# Side-chain replacements in a nanobody against antibiotic biosynthesis monooxygenase

The target is an antibiotic biosynthesis monooxygenase from Micromonosporaceae.

Target sequence: MAFIQIIEYQTDQPDAVQALADQMRSESEASGTAPRFTTLVRGKDRDKANSYVTIVEFPTYADAEASNDDPQVQAFAAAMQNLATAPPRFLNLDVIDRYPA

Starting nanobody, numbered sequentially rather than by an antibody scheme: QVQLVESGGGLVQAGGSLRLSCAASGLTSSHSIMGWFRQAPGKEREFVAAINSQGWMSYADSVKGRFTISRDNSKNTQYLQMNSLKPEDTAVYYCAAGDGSDLIDESEYEYWGQGTQVTVSS

The predicted pose of the binder on its target:
Amino acid sequence: MAFIQIIEYQTDQPDAVQALADQMRSESEASGTAPRFTTLVRGKDRDKANSYVTIVEFPTYADAEASNDDPQVQAFAAAMQNLATAPPRFLNLDVIDRYPA
Amino acid sequence: QVQLVESGGGLVQAGGSLRLSCAASGLTSSHSIMGWFRQAPGKEREFVAAINSQGWMSYADSVKGRFTISRDNSKNTQYLQMNSLKPEDTAVYYCAAGDGSDLIDESEYEYWGQGTQVTVSS
Repeated sequence: MAFIQIIEYQTDQPDAVQALADQMRSESEASGTAPRFTTLVRGKDRDKANSYVTIVEFPTYADAEASNDDPQVQAFAAAMQNLATAPPRFLNLDVIDRYPA
Repeated sequence: QVQLVESGGGLVQAGGSLRLSCAASGLTSSHSIMGWFRQAPGKEREFVAAINSQGWMSYADSVKGRFTISRDNSKNTQYLQMNSLKPEDTAVYYCAAGDGSDLIDESEYEYWGQGTQVTVSS
């Protein structure tokens, strides 16, 4: 069963968060290791100032569990301590339907 | 069943440091949040700090820069390093864990320890 995590965060330093995300991707590419997720999308909330959402999909819940211990995941979360302006929120979803398939 | 056991409390002089530990047994969720709440005599219990399994952290404003939370997923154990302690930090500190989506929302924490006393003397 596919799994989606939605991460809601706030920042007044979006360029710094983007640089962090870019560094994470560069390190993943250099290592040659395929990402555990199938899709990762980051969006800016049109209606709420300084508010952003990451939507990440994994092939299974087990893949998401394994990603928790990846050094780049832990490093990103630690760095966000200094960049987020409010406590983050997390939604953890089992995918029950998808369109298009 | 989940059980949380706190340790590391005690008496310390203002400006001192303490390190609290909380070991969880029976906790199986990979999305668990673990945190600390505290309650001083005559006051409501308040959020102190929390961390999730991915390393996302949140701190109460009153402790930012002085307290550091950390977590070892392999041991299901969290730690609170408390530096530059003040008399107003005196409280019973409770370890808590849950599967919630909000690190600071007490209602998201299903499991609670018995508490450990921290006393900061002037």

All structures and outcomes here are computed rather than measured, and real binding may differ.

## Step 1: S53W and S101R

Replacing the binder's S53 (CDR2) with tryptophan and S101 (CDR3) with arginine greatly reduced predicted binding. S53 had hydrogen-bonded to target N68 and Q74, whereas W53 lay against target F90. R101 kept a backbone hydrogen bond to F90 and reached target L91, but the pose shifted and binder Q54 lost its bond to target Q5. The larger side chains probably did not fit the original arrangement. The starting design remained the current lead.

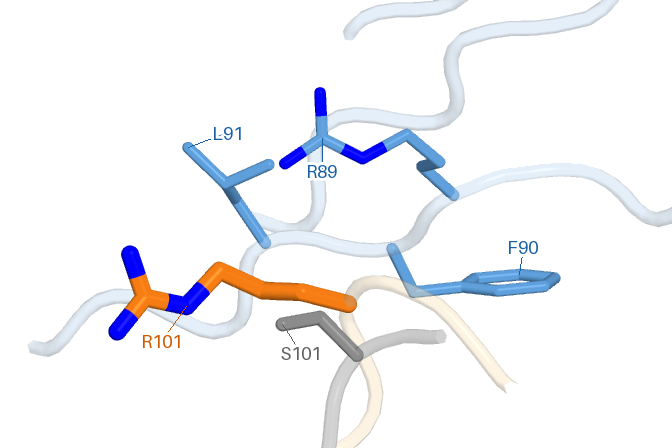
S101R near target R89, F90 and L91, with the old side chain gray, the new one orange and target residues blue. Each close-up shows one of several predicted models, with close polar atoms joined by dashes; some don't hold up in repeat predictions, and the text doesn't count them.

## Step 2: N52L and L103Y

With N52L in CDR2 and L103Y in CDR3, computed binding went down sharply. Binder N52 had only grazed target F90, while L103 had made a nonpolar contact with target P88. The variant could not be placed reliably, so its contacts offered no explanation. Neither replacement was kept.

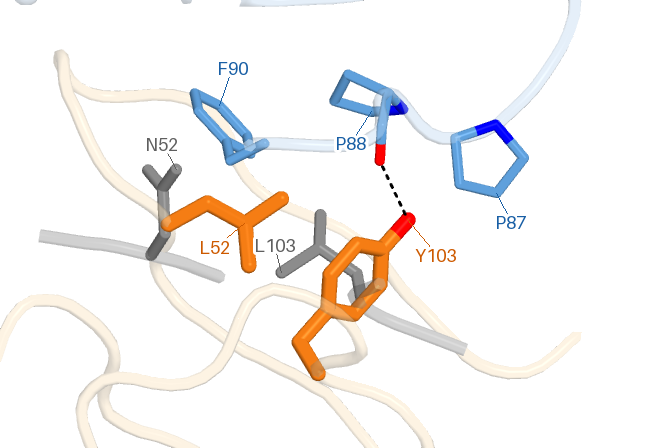
L103Y and N52L near target P87, P88 and F90.

## Step 3: S30N and Q54E

The predicted effect of S30N in CDR1 and Q54E in CDR2 was strongly negative. Binder S30 had hydrogen-bonded to target E65 and N68, and Q54 to target Q5 and Q74. Glutamate lacks glutamine's side-chain hydrogen-bond donor and adds a negative charge, which may have been unwelcome here. No dependable pose emerged to test that idea, and the current lead stood.

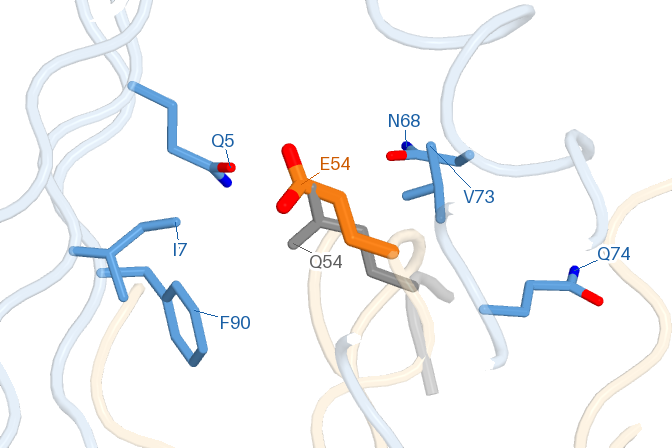
Q54E among target Q5, I7, N68, V73, Q74 and F90.

## Step 4: S58Y and Y59F

The neighboring CDR2 replacements S58Y and Y59F improved predicted binding. Binder S58 had scarcely reached the target, but Y58 rested against target loop residues A86 and P87. At position 59, phenylalanine retained little of tyrosine's contact with target Q81. Aromatic rings pair well with proline, so the new loop contact was a plausible source of the gain, although the replacements were not separated. This variant became the current lead.

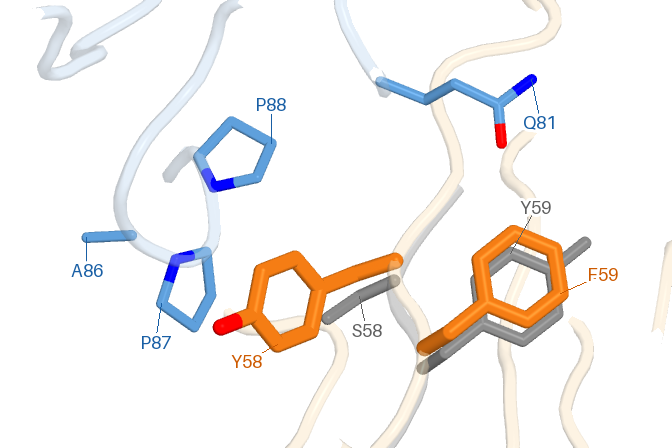
S58Y and Y59F near target Q81, A86, P87 and P88.

## Step 5: Q54F and Y58N

Computed binding fell steeply with Q54F and Y58N, both in CDR2. Phenylalanine could not reproduce the side-chain hydrogen bond from binder Q54 to target Q5, and asparagine offered no ring to cover target A86 and P87. Either loss could have mattered, but the model found no convincing pose. The pair was discarded.

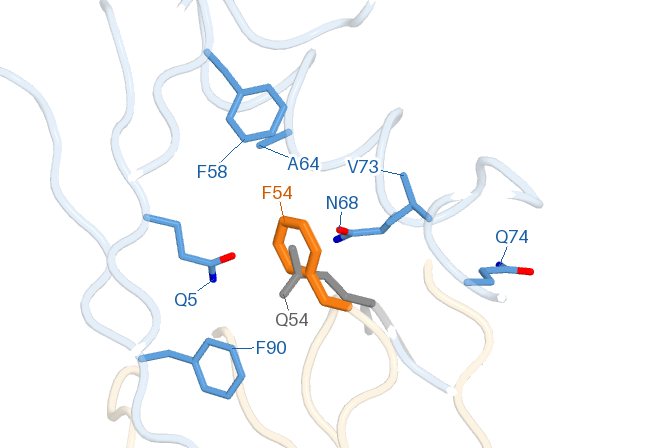
Q54F among target Q5, F58, A64, N68, V73, Q74 and F90.

## Step 6: W56V and D102Y

Combining W56V in CDR2 with D102Y in CDR3 had a large negative predicted effect. Binder W56 had nestled among target I7, F76, A77, M80, P88 and F90, a hydrophobic pocket that valine was probably too small to fill. D102Y also removed the charge behind a salt bridge to target R89. The variant's placement was too uncertain to apportion blame, and the current lead was retained.

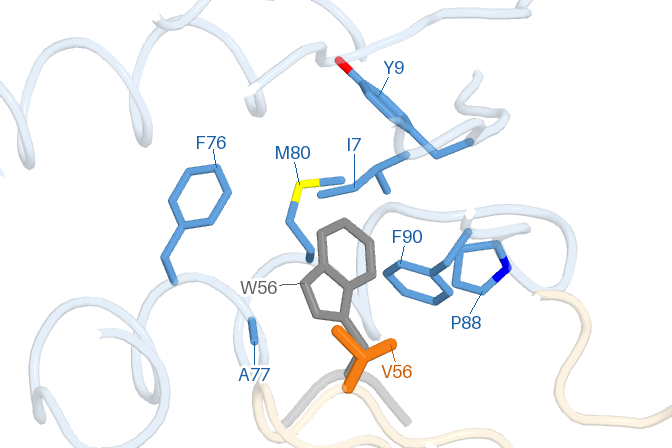
W56V among target I7, Y9, F76, A77, M80, P88 and F90.

## Step 7: Y58W and D102N

With Y58W in CDR2 and D102N in CDR3, computed binding went up. Binder W58 still covered target A86 and P87, and its larger ring system extended to A84 and T85. Neutral N102 gave up the salt bridge and only brushed target R89. That bridge was therefore dispensable in this combination, perhaps because broader coverage of the loop outweighed it. Both replacements entered the current lead.

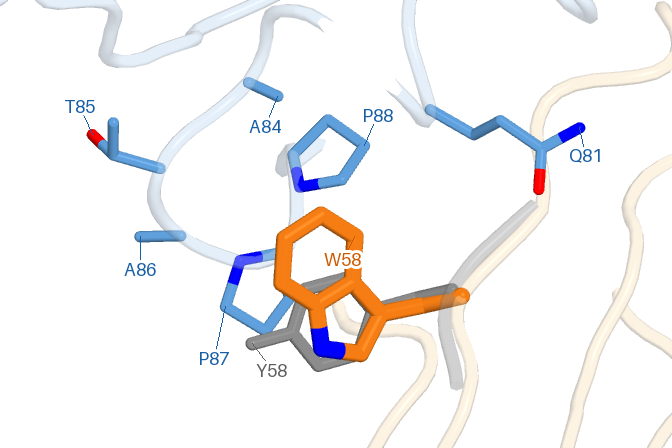
Y58W near target Q81, A84, T85, A86, P87 and P88.

## Step 8: H31L and N52M

Predicted binding was reduced by H31L in CDR1 together with N52M in CDR2. Binder H31 had touched target F3, A64 and N92 and hydrogen-bonded to Y61, whereas leucine made no lasting contact. Neighboring S30 also lost contacts with target E65 and N68. M52 settled against target F90, but this apparently did not compensate for the loosening of CDR1. Neither was carried forward.

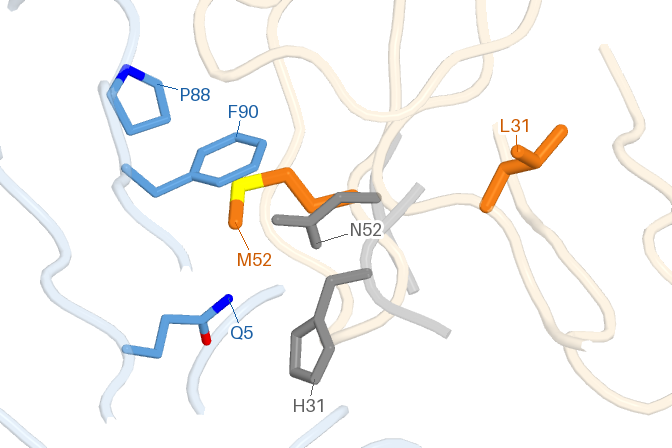
H31L and N52M with target Q5, P88 and F90, the old binder overlaid on the new pose.

## Step 9: S101A and L103S

The CDR3 replacements S101A and L103S had a negative predicted effect. Binder A101 preserved the backbone hydrogen bond to target F90 and added contact with R89. Serine at 103, however, lost leucine's hold on target P88 and barely reached P87. The missing nonpolar contact was a likely cost, though alanine may have contributed. The current lead did not change.

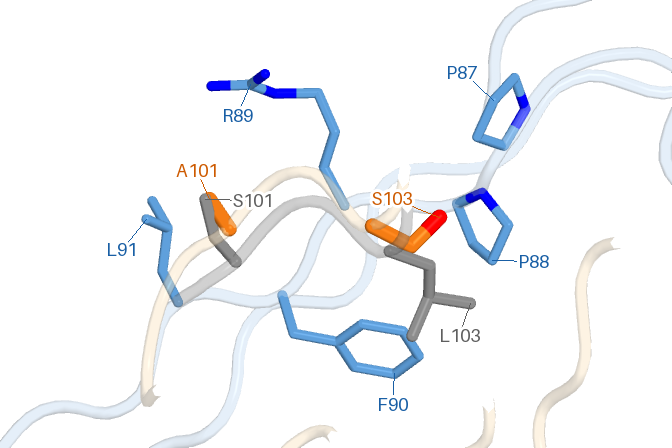
S101A and L103S beside target P87, P88, R89, F90 and L91.

## Step 10: S29L and H31R

Introducing S29L and H31R into CDR1 improved predicted binding. Binder R31 exchanged histidine's contacts for a position against target E65 and a salt bridge with D69, an acidic patch suited to a long, positive side chain. S29 had skimmed target Y61, and L29 had no consistent partner, so its role was unclear.

Elsewhere, binder S30 lost its bonds to target E65 and N68, but new hydrogen bonds joined binder R71 to target Q74, binder S101 to target N92, and binder N102 to the backbone of target F90. The gain may have reflected this wider rearrangement as well as the salt bridge. The variant became the current lead.

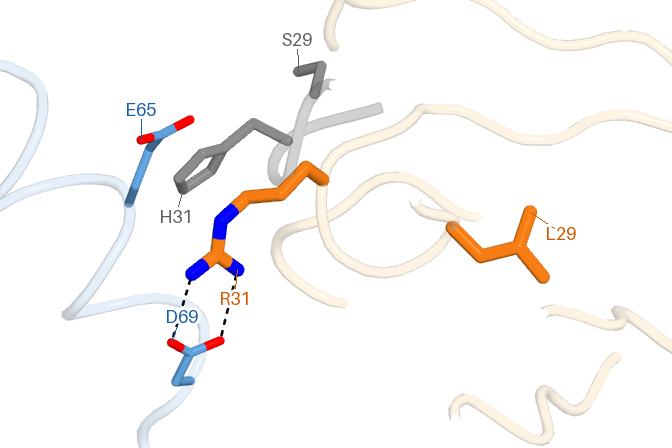
H31R and S29L with target E65 and D69, the old binder overlaid on the new pose.

## Step 11: F59Y and S101D

Predicted binding was essentially unchanged by F59Y in CDR2 and S101D in CDR3. Either ring at binder position 59 made only marginal contact with target Q81. D101, like serine, lay against target F90 and hydrogen-bonded to N92, suggesting that another small polar residue could serve there. With no clear gain, the current lead stayed.

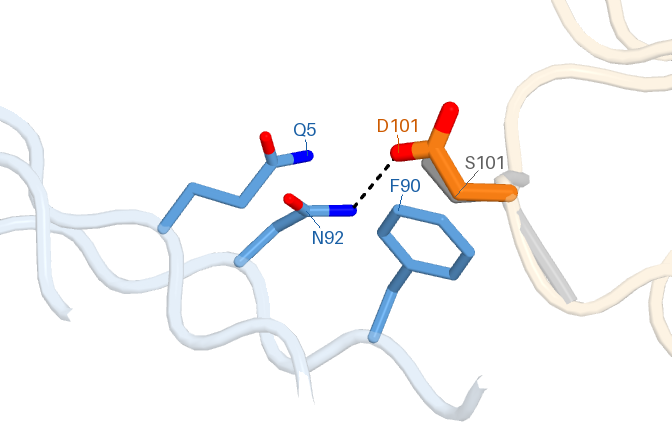
S101D near target Q5, F90 and N92.

## Step 12: G55A and S101G

Computed binding went down with G55A in CDR2 and S101G in CDR3. Binder A55 pressed against target Q74, which glycine had hardly touched, and Q74 lost its hydrogen bonds to binder S53, Q54 and R71. Even a methyl group may have crowded this site. G101 bonded to the backbone of target F90 but lost serine's link to N92. The pair was not kept.

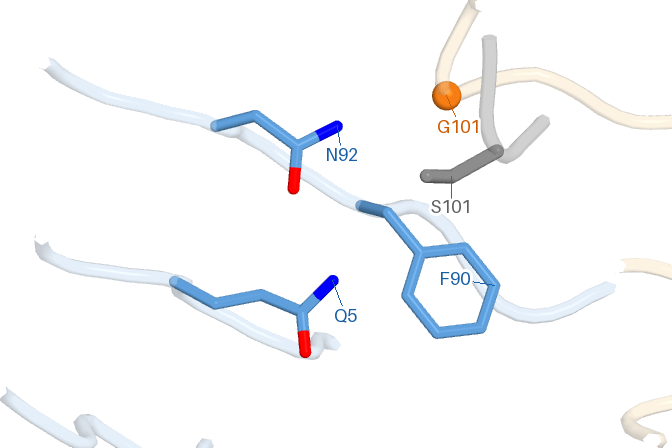
S101G near target Q5, F90 and N92.

## Step 13: R31Q and S53R

R31Q in CDR1 and S53R in CDR2 reduced predicted binding by a wide margin. Uncharged binder Q31 lost the salt bridge to target D69, while R53 lost the backbone hydrogen bond to target Q74 and made only glancing contacts. The links from binder R71 to target Q74 and from binder S101 to target N92 also disappeared. As in step 1, bulk at position 53 may have disturbed the fit. The current lead held.

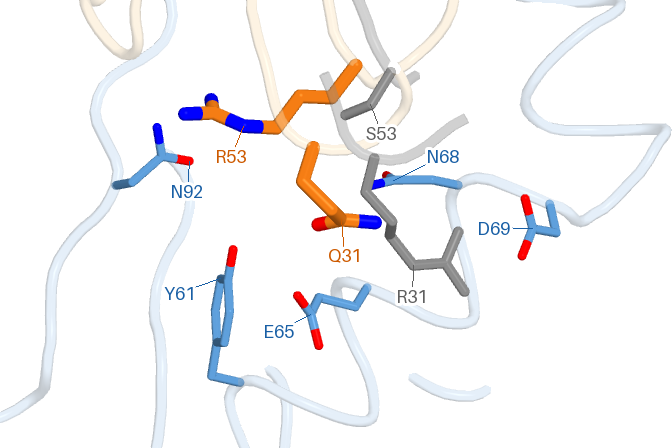
R31Q and S53R near target Y61, E65, N68, D69 and N92.

## Step 14: W58Y and S101F

The predicted effect of W58Y in CDR2 with S101F in CDR3 was negative. Binder Y58 kept target A86 and P87 but no longer reached A84 and T85. F101 touched target F90 and N92, yet its ring could not supply serine's hydrogen bond to N92. Both losses could have contributed, and neither replacement was adopted.

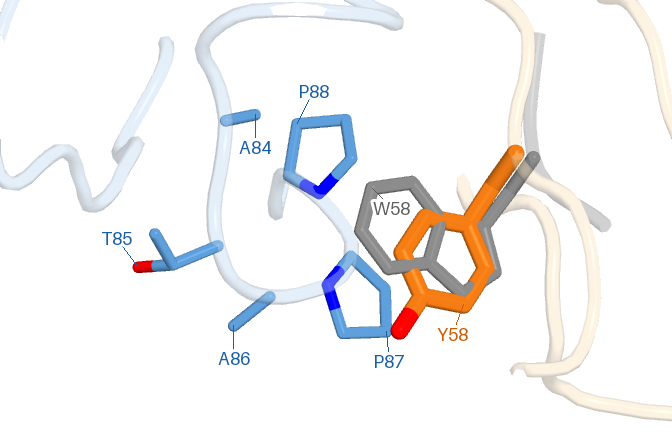
W58Y beside target A84, T85, A86, P87 and P88.

## Step 15: N52T and G55N

Making N52T and G55N in CDR2 lowered computed binding. Binder T52 gained contact with target F90, and N55 leaned on target Q74 and formed a backbone hydrogen bond with A78. However, binder S53 and Q54 lost their bonds to Q74, as in step 12, again suggesting that position 55 tolerated a side chain poorly. Binder R31 also switched its salt bridge from target D69 to E65. The current lead was retained.

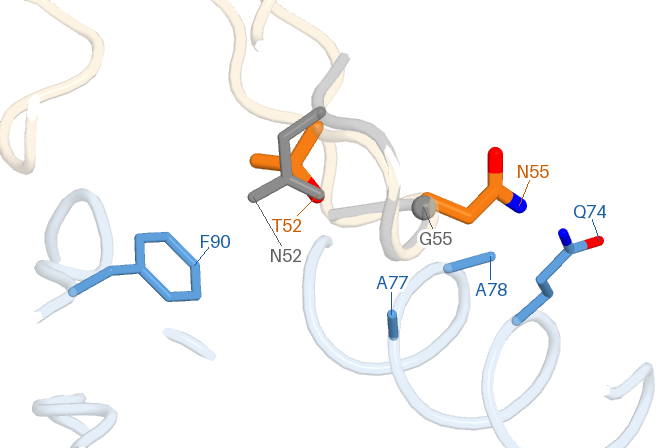
G55N and N52T near target Q74, A77, A78 and F90.

## Step 16: W58Y and N102T

Predicted binding was reduced when W58Y in CDR2 accompanied N102T in CDR3. Tyrosine again left target A84 and T85 uncovered. Binder T102 touched target R89 instead of hydrogen-bonding to the F90 backbone, and S101 traded its bond to target N92 for a backbone bond to F90. Steps 7, 14 and 16 all pointed to tryptophan over tyrosine at 58, though none tested it alone. The pair was set aside.

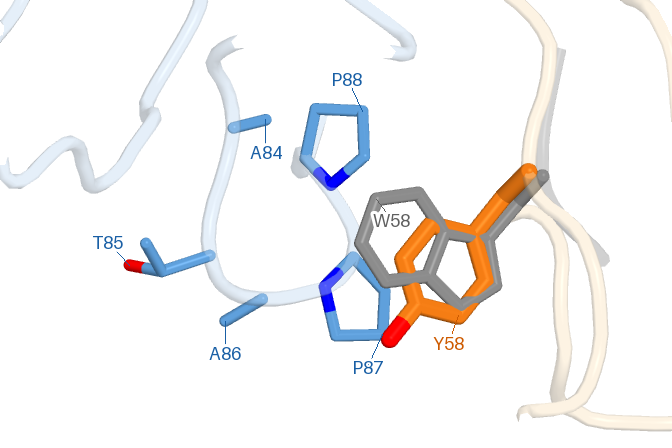
W58Y beside target A84, T85, A86, P87 and P88.

## The final design

The best design overall came from step 10 and differed from the start by S29L, H31R, S58W, Y59F and D102N. Its predicted binding was greatly improved, and its interface was modelled with confidence.

Final sequence: QVQLVESGGGLVQAGGSLRLSCAASGLTLSRSIMGWFRQAPGKEREFVAAINSQGWMWFADSVKGRFTISRDNSKNTQYLQMNSLKPEDTAVYYCAAGDGSNLIDESEYEYWGQGTQVTVSS

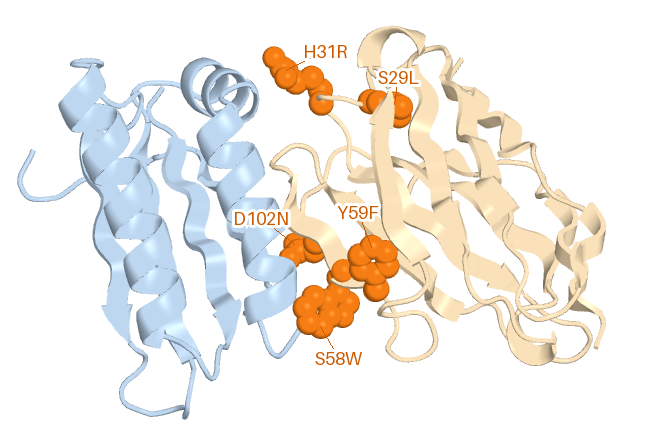
The whole final complex, with the target pale blue, the binder pale orange and side chains that differ from the start as orange spheres.

## What this target wants from a binder

The predictions favored a hydrophobic center built on CDR2, though paired replacements make each preference an inference. Binder W56 filled the pocket around target I7, A77, M80, P88 and F90, M57 met target A78 and Q81, and W58 covered the target loop from A84 to P87. In CDR3, nonpolar L103 and I104 lay against target P88 and P87.

Around that center, the predictions favored matched polar groups: a positive residue at binder 31 for target E65 and D69, glutamine at 54 for target Q5, serine or aspartate at 101 for target N92, and asparagine at 102 for the target F90 backbone. Small S53 and G55 appeared to preserve the backbone hydrogen bonds to target Q74, which binder framework residue R71 also engaged.

The predictions argued against shrinking binder residues 56, 58 or 103, enlarging 53 or 55, or replacing N52 or Q54 with the residues tried. Added contacts did not pay off when they came at the expense of these anchors.